User: The target is a bacterial protein containing a sigma-54 factor interaction domain, and the binder is a nanobody.

Target sequence: MLKLVERVARSNAAVLTTGESGTGKELIARAIHHYSMRCSRAWVDLKCAMPPELLLESELFGYEKGALRGAAATKPGLLELSNTGSVFLDEIGELPPRMQVKLLSLDGEPYYRLGGTRKISVDSRVIAATNADLEKALKEGSFRRDLYHSVAQVEIKVPPLRERTADIAPLQMSAR

Starting nanobody: EVQLVESGGGLVQAGGSLRLSCVASGIDVSFRTMAWYRQPPGNERDWVATIGRGEAVYADSVKGRFTVSRDNAKNTLYLQMNSLEPEDTATYYCWDTRDSIWGQGTLVTVSS

Backbone model:
Amino acid sequence: MLKLVERVARSNAAVLTTGESGTGKELIARAIHHYSMRCSRAWVDLKCAMPPELLLESELFGYEKGALRGAAATKPGLLELSNTGSVFLDEIGELPPRMQVKLLSLDGEPYYRLGGTRKISVDSRVIAATNADLEKALKEGSFRRDLYHSVAQVEIKVPPLRERTADIAPLQMSAR
Amino acid sequence: EVQLVESGGGLVQAGGSLRLSCVASGIDVSFRTMAWYRQPPGNERDWVATIGRGEAVYADSVKGRFTVSRDNAKNTLYLQMNSLEPEDTATYYCWDTRDSIWGQGTLVTVSS
């Protein structure tokens, strides 16, 4: 596991960590950043199951002053804060469909703050985690295939704690 | 279970300073994206500052006057507020982006 993490960390590839809740997906995500060329750069994290959807959107993409009721200040989004660094997207399988479309900007396509007119582009390494069955979600159409390919350039399956005895389990890498 | 407890609020004269604390349990603040929000009386919550692992970012109205910091040994997030103005009067909340947890808030009143 650690040797694979170190090898994957040296690239800029987007990484999807999968496995049951409590299997250490966050620890693996932090290790990827730690061993990366971005290790001294920003690390920003967010849970994609954040209700309501407007809060998730406003946190990720930010907003201009006055764009929302009560928005007294311009707020840069978490994606802007992660520029040249890494962004950790936890529970990515829980993204609402409209947010899945907007997150295609992770491939370097520009986006706007809520209420903004200036294009923003970020160079952020994406590290994502899910305990959801994304194969089922892709088949059912509830998760977009283009987003999956953007976030799962490398996939790391984290075994359950019950399967992690004394030795490192065999590691699997997948490419798209 | 994640809990956030804000403290350090109170009454202060304009131009004064306060340091707010947010003590966390159930998470490690050194590895979390955290934020400060404030809710002026009769208004919506409004963003003040965000800190990930890196530099903090501030709302324009507080930039240069407010500073976010962490004490990892105490698992505590701080908001140092200097040059306070009456417009800074609000209940201040810390917030964790991963668990979407709000604290109870701490009231800051700035008198003219």
């Amino acid at each position: 596991m650690l040797k694979l993490v170190e090898r994957v960390a040296r690239s800029n590839a987007a990484v999807l960590t999968t496995g049951e809740s409590g299997t250490g997906k966050e620890l693996i995500a932090r290790a990827i950043h730690h061993y990366s060329m971005r290790c001294s750069r920003a690390w920003v994290d967010l849970k994609c199951a954040m209700p309501p959807e407007l809060l998730l959107e406003s946190e990720l993409f930010g907003y201009e002053k006055g764009a929302l009721r009560g928005a007294a200040a311009t707020k840069p989004g978490l994606l802007e804060l992660s520029n040249t660094g890494s962004v950790f997207l936890d529970e990515i399988g829980e993204l609402p469909p409209r947010m899945q479309v907007k997150l295609l900007s992770l491939d370097g396509e520009p986006y706007y703050r809520l209420g903004g007119t200036r294009k923003i582009s970020v160079d952020s390494r994406v590290i994502a985690a899910t305990n959801a069955d994304l194969e089922k979600a892709l088949k059912e159409g509830s998760f977009r295939r283009d987003l999956y390919h953007s976030v799962a350039q490398v996939e790391i399956k984290v075994p359950p704690l019950r399967e992690r005895t004394a030795d490192i389990a065999p590691l699997q890498m997948s490419a798209r | 279970e994640v809990q956030l407890v804000e403290s350090g609020g109170g009454l202060v004269q304009a131009g004064g300073s306060l340091r707010l604390s947010c003590v966390a349990s159930g998470i490690d603040v050194s590895f979390r994206t955290m934020a400060w929000y404030r809710q002026p009386p009769g208004n919506e919550r409004d963003w003040v500052a965000t800190i990930g692992r890196g530099e903090a970012v501030y709302a324009d109205s507080v930039k240069g006057r407010f500073t976010v910091s962490r004490d990892n040994a105490k698992n505590t997030l701080y908001l140092q507020m200097n040059s306070l103005e009456p417009e800074d009067t609000a209940t201040y909340y810390c917030w964790d982006t991963r668990d979407s947890i709000w604290g109870q808030g701490t009231l800051v009143t700035v008198s003219s």

Where does the nanobody sit?

Advisor: It covers a target strand from Trp43 to Lys47, neighbouring helices bearing Glu26, Arg30, Leu55, Glu59 and Leu81, and a loop from Arg69 to Pro76. All three CDRs and part of the framework make contact. Numbering is sequential along each chain, not by an antibody scheme. Every structure and outcome here is a computational prediction, not a measurement.

User: What does mutating the binder's Arg98 to Gln do in CDR3?

Advisor: Predicted affinity falls. Arginine forms salt bridges with the target's Glu26, Asp45 and Asp90, whereas glutamine only rests against Asp45. The neutral amide probably gives up that attraction without adding anything in return.

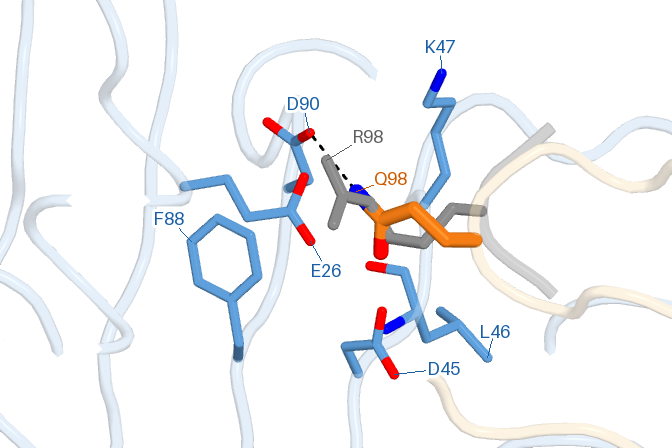
Arg98 to Gln near the target's Glu26, Asp45 and Asp90, with the old side chain gray, the new one orange and target residues blue. Throughout, dashed lines are the polar contacts of just the one model drawn; the discussion ignores those that don't recur across predictions.

User: And its neighbour, Asp99 to Asn?

Advisor: Predicted affinity holds about steady. A hydrogen bond replaces the salt bridge to the target's Lys47, suggesting the charge is dispensable. Meanwhile, the binder's Thr33 loses its hydrogen bonds to target Asp45, and its Arg32 pairs with target Glu26 and Asp45. The parent sequence stays.

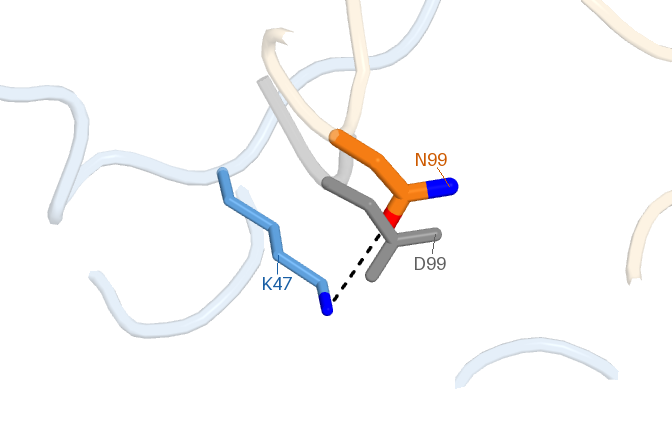
Asp99 to Asn beside the target's Lys47.

User: What about Arg53 to Ser in CDR2?

Advisor: Predicted affinity rises, making this the parent sequence. Serine keeps the packing and backbone pairing with the target's Trp43 and adds a side-chain hydrogen bond to that residue's backbone. The binder's Phe31 also bonds to Trp43. A short hydroxyl side chain seems to suit this strand.

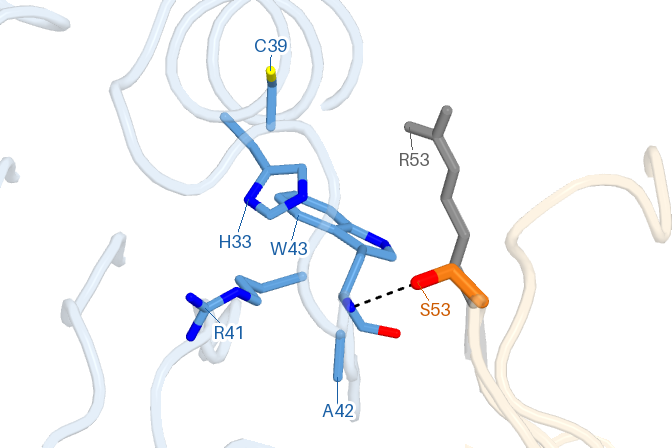
Arg53 to Ser near the target's Arg41, Ala42 and Trp43.

User: How does Thr50 to Ile fare in the same CDR?

Advisor: It lowers predicted affinity. Isoleucine keeps threonine's contact with the target's Leu81 and also reaches Lys75, but the binder's Thr97 loses a hydrogen bond to target Asp45. The extra bulk may shift how the nanobody sits.

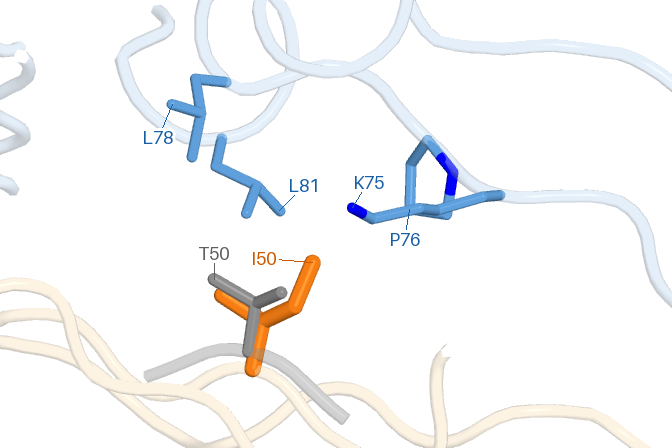
Thr50 to Ile near the target's Lys75, Pro76 and Leu81.

User: And Gly52 to Ala, also in CDR2?

Advisor: Predicted affinity rises, and the mutation joins the parent sequence. Glycine only grazes the target's Trp43, while alanine packs against Val44, plausibly filling a small gap. Thr97's bond to target Asp45 disappears here too, so that loss alone cannot explain the previous trial.

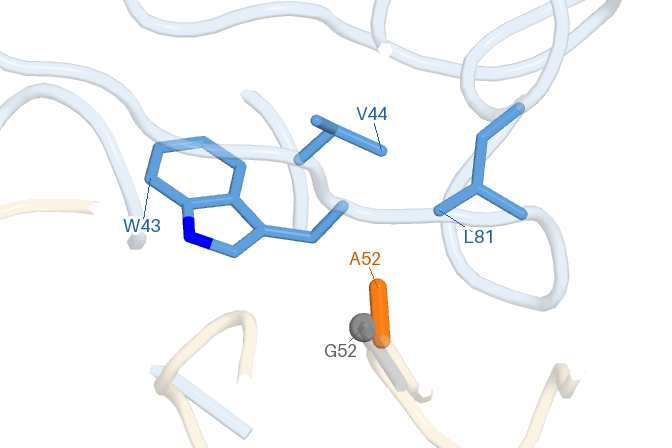
Gly52 to Ala near the target's Trp43, Val44 and Leu81.

User: Back in CDR3, what happens with Asp99 to Pro?

Advisor: Predicted affinity falls. The salt bridge to the target's Lys47 dwindles to a faint contact. Since neutral asparagine is tolerated, proline's rigid backbone or inability to hydrogen-bond with the lysine is a likelier cause than lost charge.

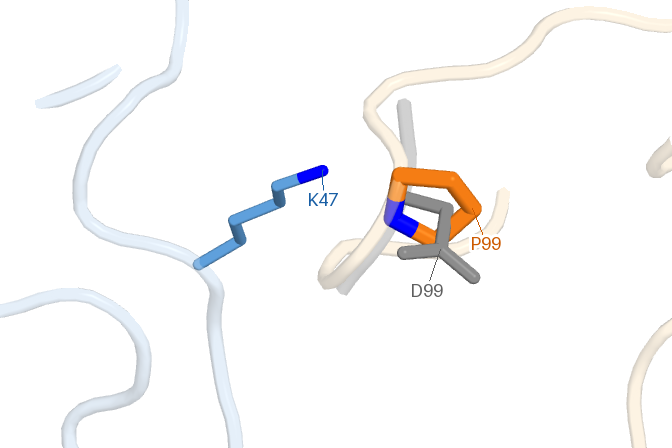
Asp99 to Pro beside the target's Lys47.

User: What does Gly54 to Lys do in CDR2?

Advisor: It leaves predicted affinity essentially unchanged. Neither residue contacts the target steadily, so the lysine probably faces solvent. The parent sequence keeps glycine.

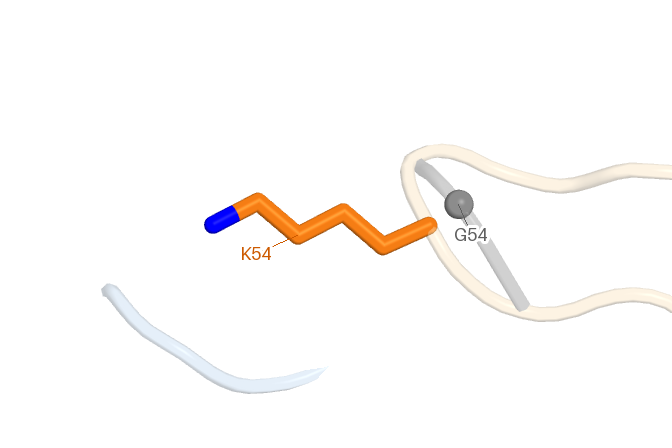
Gly54 to Lys, with no target residue close enough to draw.

User: Suppose a trial combines Ser30 to Gly, Ser53 to Asn and Asp99 to Glu, one in each CDR?

Advisor: Together they lower predicted affinity. Binder position 30 stays clear of the target, Asn53 retains packing on target Ala42 and Trp43 while bonding to Arg41's backbone, and Glu99 preserves the bridge to target Lys47. The binder's Arg32 loses its bridge to target Asp45, but no single mutation can be blamed.

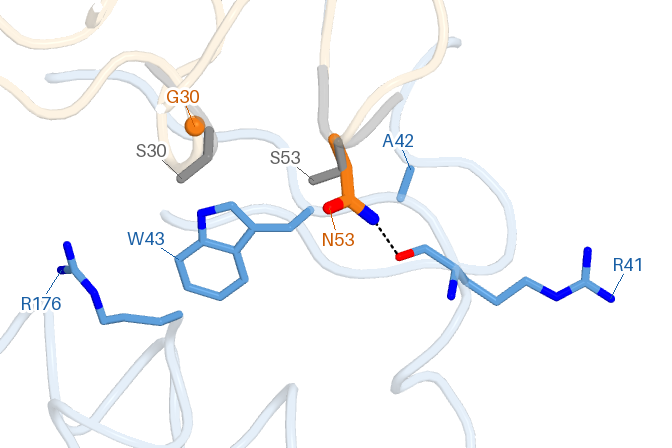
Ser53 to Asn and Ser30 to Gly, with the target's Arg41, Ala42 and Trp43.

User: What about Arg32 to Asn and Thr33 to Lys in CDR1, plus Arg98 to Lys?

Advisor: Predicted affinity falls sharply, and the complex can no longer be modelled with confidence. All three original residues engage the target's Asp45, the arginines through salt bridges and threonine through hydrogen bonds. Disturbing them together may undo that anchor, though the new contacts are unknown.

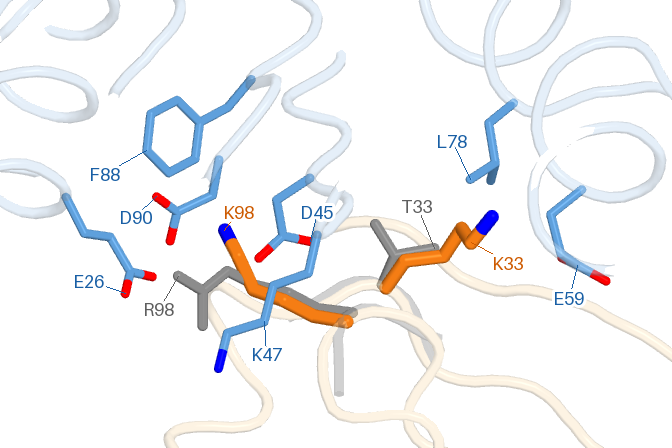
Arg98 to Lys and Thr33 to Lys, laid onto the parent's pose near the target's Glu26, Asp45 and Asp90.

User: And Thr33 to Asp, Val57 to Ala in CDR2, and Arg98 to Asp?

Advisor: The fall in predicted affinity is large, with no reliable placement of the nanobody. Both aspartates would approach the target's acidic patch around Asp45, so repulsion is plausible. Alanine may also forfeit valine's packing on target Leu81. Their effects cannot be separated.

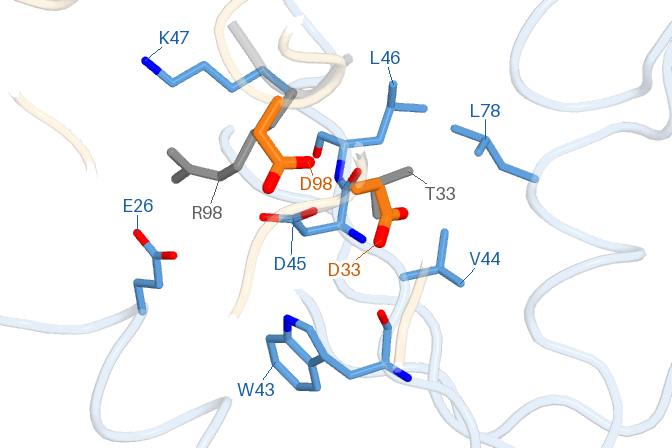
Arg98 to Asp and Thr33 to Asp, laid onto the parent's pose near the target's Glu26, Asp45 and Lys47.

User: What does Thr33 to Gly do alone?

Advisor: Predicted affinity falls. Threonine hydrogen-bonds to the target's Asp45 through both backbone and hydroxyl, while glycine scarcely reaches it. The binder's Arg32 loses its bridge to Asp45 too, suggesting that threonine helps position CDR1.

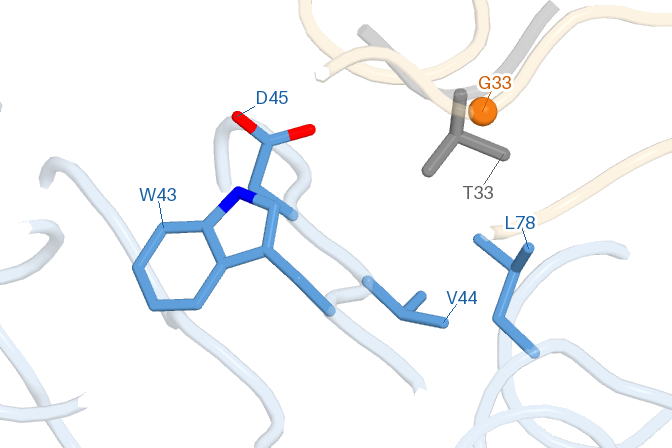
Thr33 to Gly near the target's Val44, Asp45 and Leu78.

User: How about Trp95 to Ser in CDR3?

Advisor: Predicted affinity hardly moves, and the parent sequence stays. Tryptophan lies against the target's Leu55 and Glu59, whereas serine makes no lasting contact. A new salt bridge from binder Glu44 to target Arg69 may compensate, but the contacts give no firm explanation.

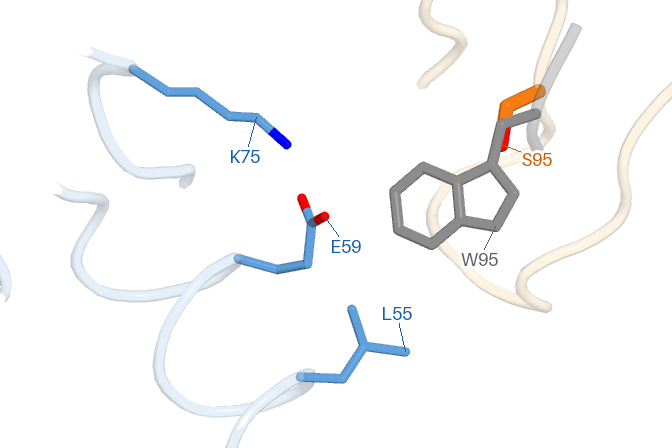
Trp95 to Ser near the target's Leu55, Glu59 and Lys75.

User: What if CDR3 takes Arg98 to Gly, Asp99 to Ser and Ser100 to Ala together?

Advisor: Predicted affinity rises, and all three enter the parent sequence. Positions 98 and 99 give up their salt bridges and only skim the target. Ala100 packs on target Lys47 and Met50, where serine made just slight contact with Met50 and Leu55. The binder's Trp95 regains target Met50, and its Arg32 adds a bridge to target Glu26.

Unlike the lone glutamine mutation, this combination may let the loop settle differently while Arg32 serves the acidic patch. No one mutation can claim the gain.

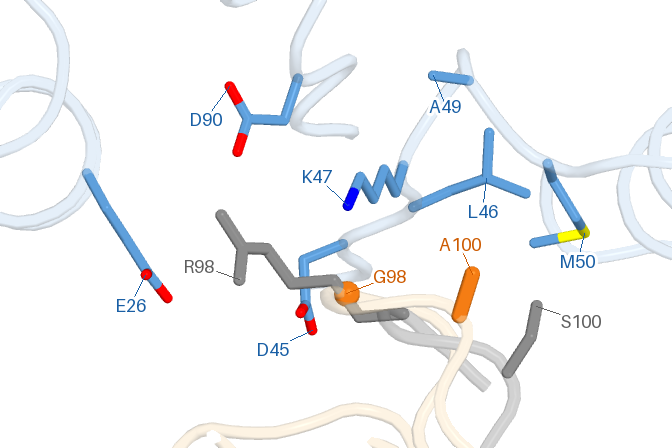
Arg98 to Gly and Ser100 to Ala near the target's Asp45, Lys47 and Met50.

User: On this parent, what does Trp95 to Asn do?

Advisor: Predicted affinity falls steeply. Packing on the target's Met50 and Leu55 vanishes, the binder's Thr97 loses its bonds to target Asp45 and Lys47, and its Ala100 leaves Lys47. Given that serine is tolerated earlier, the altered CDR3 may depend more on tryptophan, although the substitute also differs.

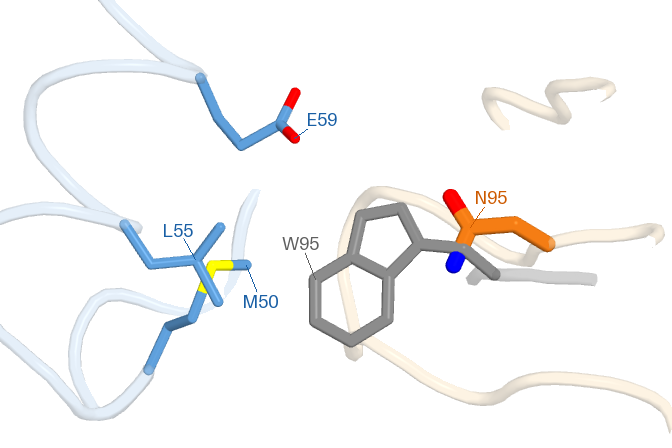
Trp95 to Asn near the target's Met50, Leu55 and Glu59.

User: And Phe31 to Gln in CDR1, with Ser99 to Gly and Ala100 to Ser?

Advisor: This combination lowers predicted affinity. Gln31 keeps phenylalanine's packing on target Arg30 and adds a hydrogen bond, while position 99 still only brushes target Lys47. Ser100 bonds to Lys47's backbone but lacks alanine's packing on target Met50, and binder Thr97 leaves target Leu78. The new polar contacts may not repay the lost nonpolar ones.

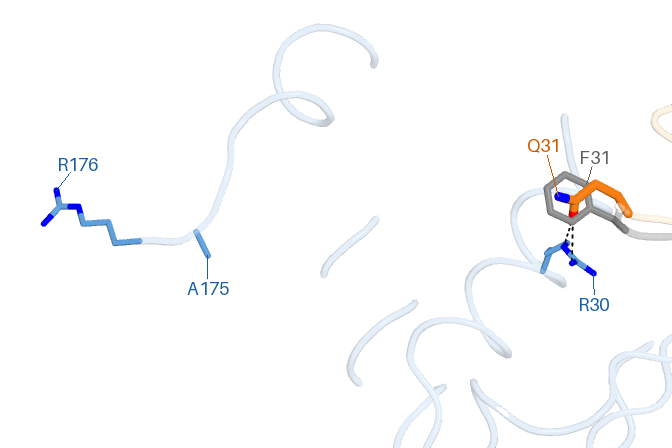
Phe31 to Gln near the target's Arg30, Ala175 and Arg176.

User: What does Gly54 to Lys do on the current parent?

Advisor: Predicted affinity stays level. Glycine has no steady contact and lysine merely grazes the target's Ser40, so glycine remains.

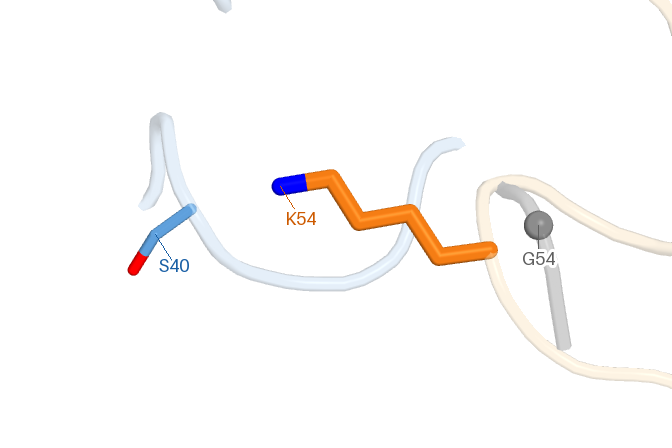
Gly54 to Lys beside the target's Ser40.

User: Which design comes out best, and what does this target want?

Advisor: The best carries Gly52 to Ala, Arg53 to Ser, Arg98 to Gly, Asp99 to Ser and Ser100 to Ala. Its interface is confidently modelled, and its predicted affinity is far above the starting design's.

Best sequence: EVQLVESGGGLVQAGGSLRLSCVASGIDVSFRTMAWYRQPPGNERDWVATIASGEAVYADSVKGRFTVSRDNAKNTLYLQMNSLEPEDTATYYCWDTGSAIWGQGTLVTVSS

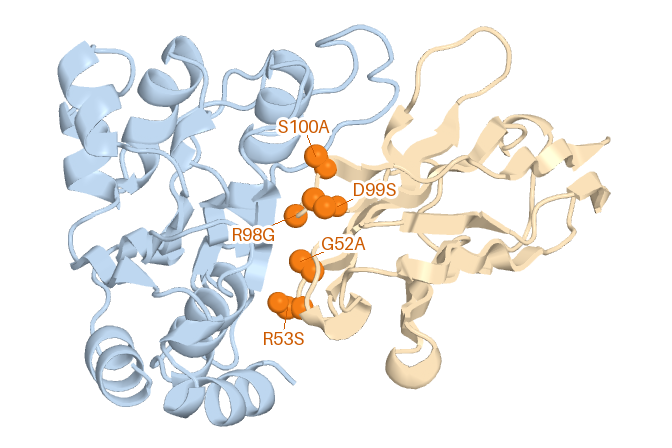
The whole final complex, with the target pale blue, the binder pale orange and the mutated side chains as orange spheres.

The predictions favor hydrogen bonding along the target's strand: binder Ser53 to Trp43, Thr33 to Asp45, and Thr97 to Asp45 and Lys47. Binder Arg32 supplies positive charge to the target's Glu26 and Asp45. Small residues suit CDR2, with alanine at 52 and threonine rather than isoleucine at 50, while position 54 contributes little.

In CDR3, they favor the compact Gly98, Ser99 and Ala100 as a set, with Trp95 covering the target's Met50 and Leu55. The binder's framework residues Tyr37, Glu44, Asp46 and Trp47 meet the target's Glu59 and long loop, though no trial tests them.

The predictions argue against replacing binder Thr33, putting proline at 99, swapping Arg98 for glutamine alone, or placing asparagine at 95 in the final loop. Crowding acidic side chains near the target's Asp45 also looks unfavorable, though that evidence comes only from combined mutations.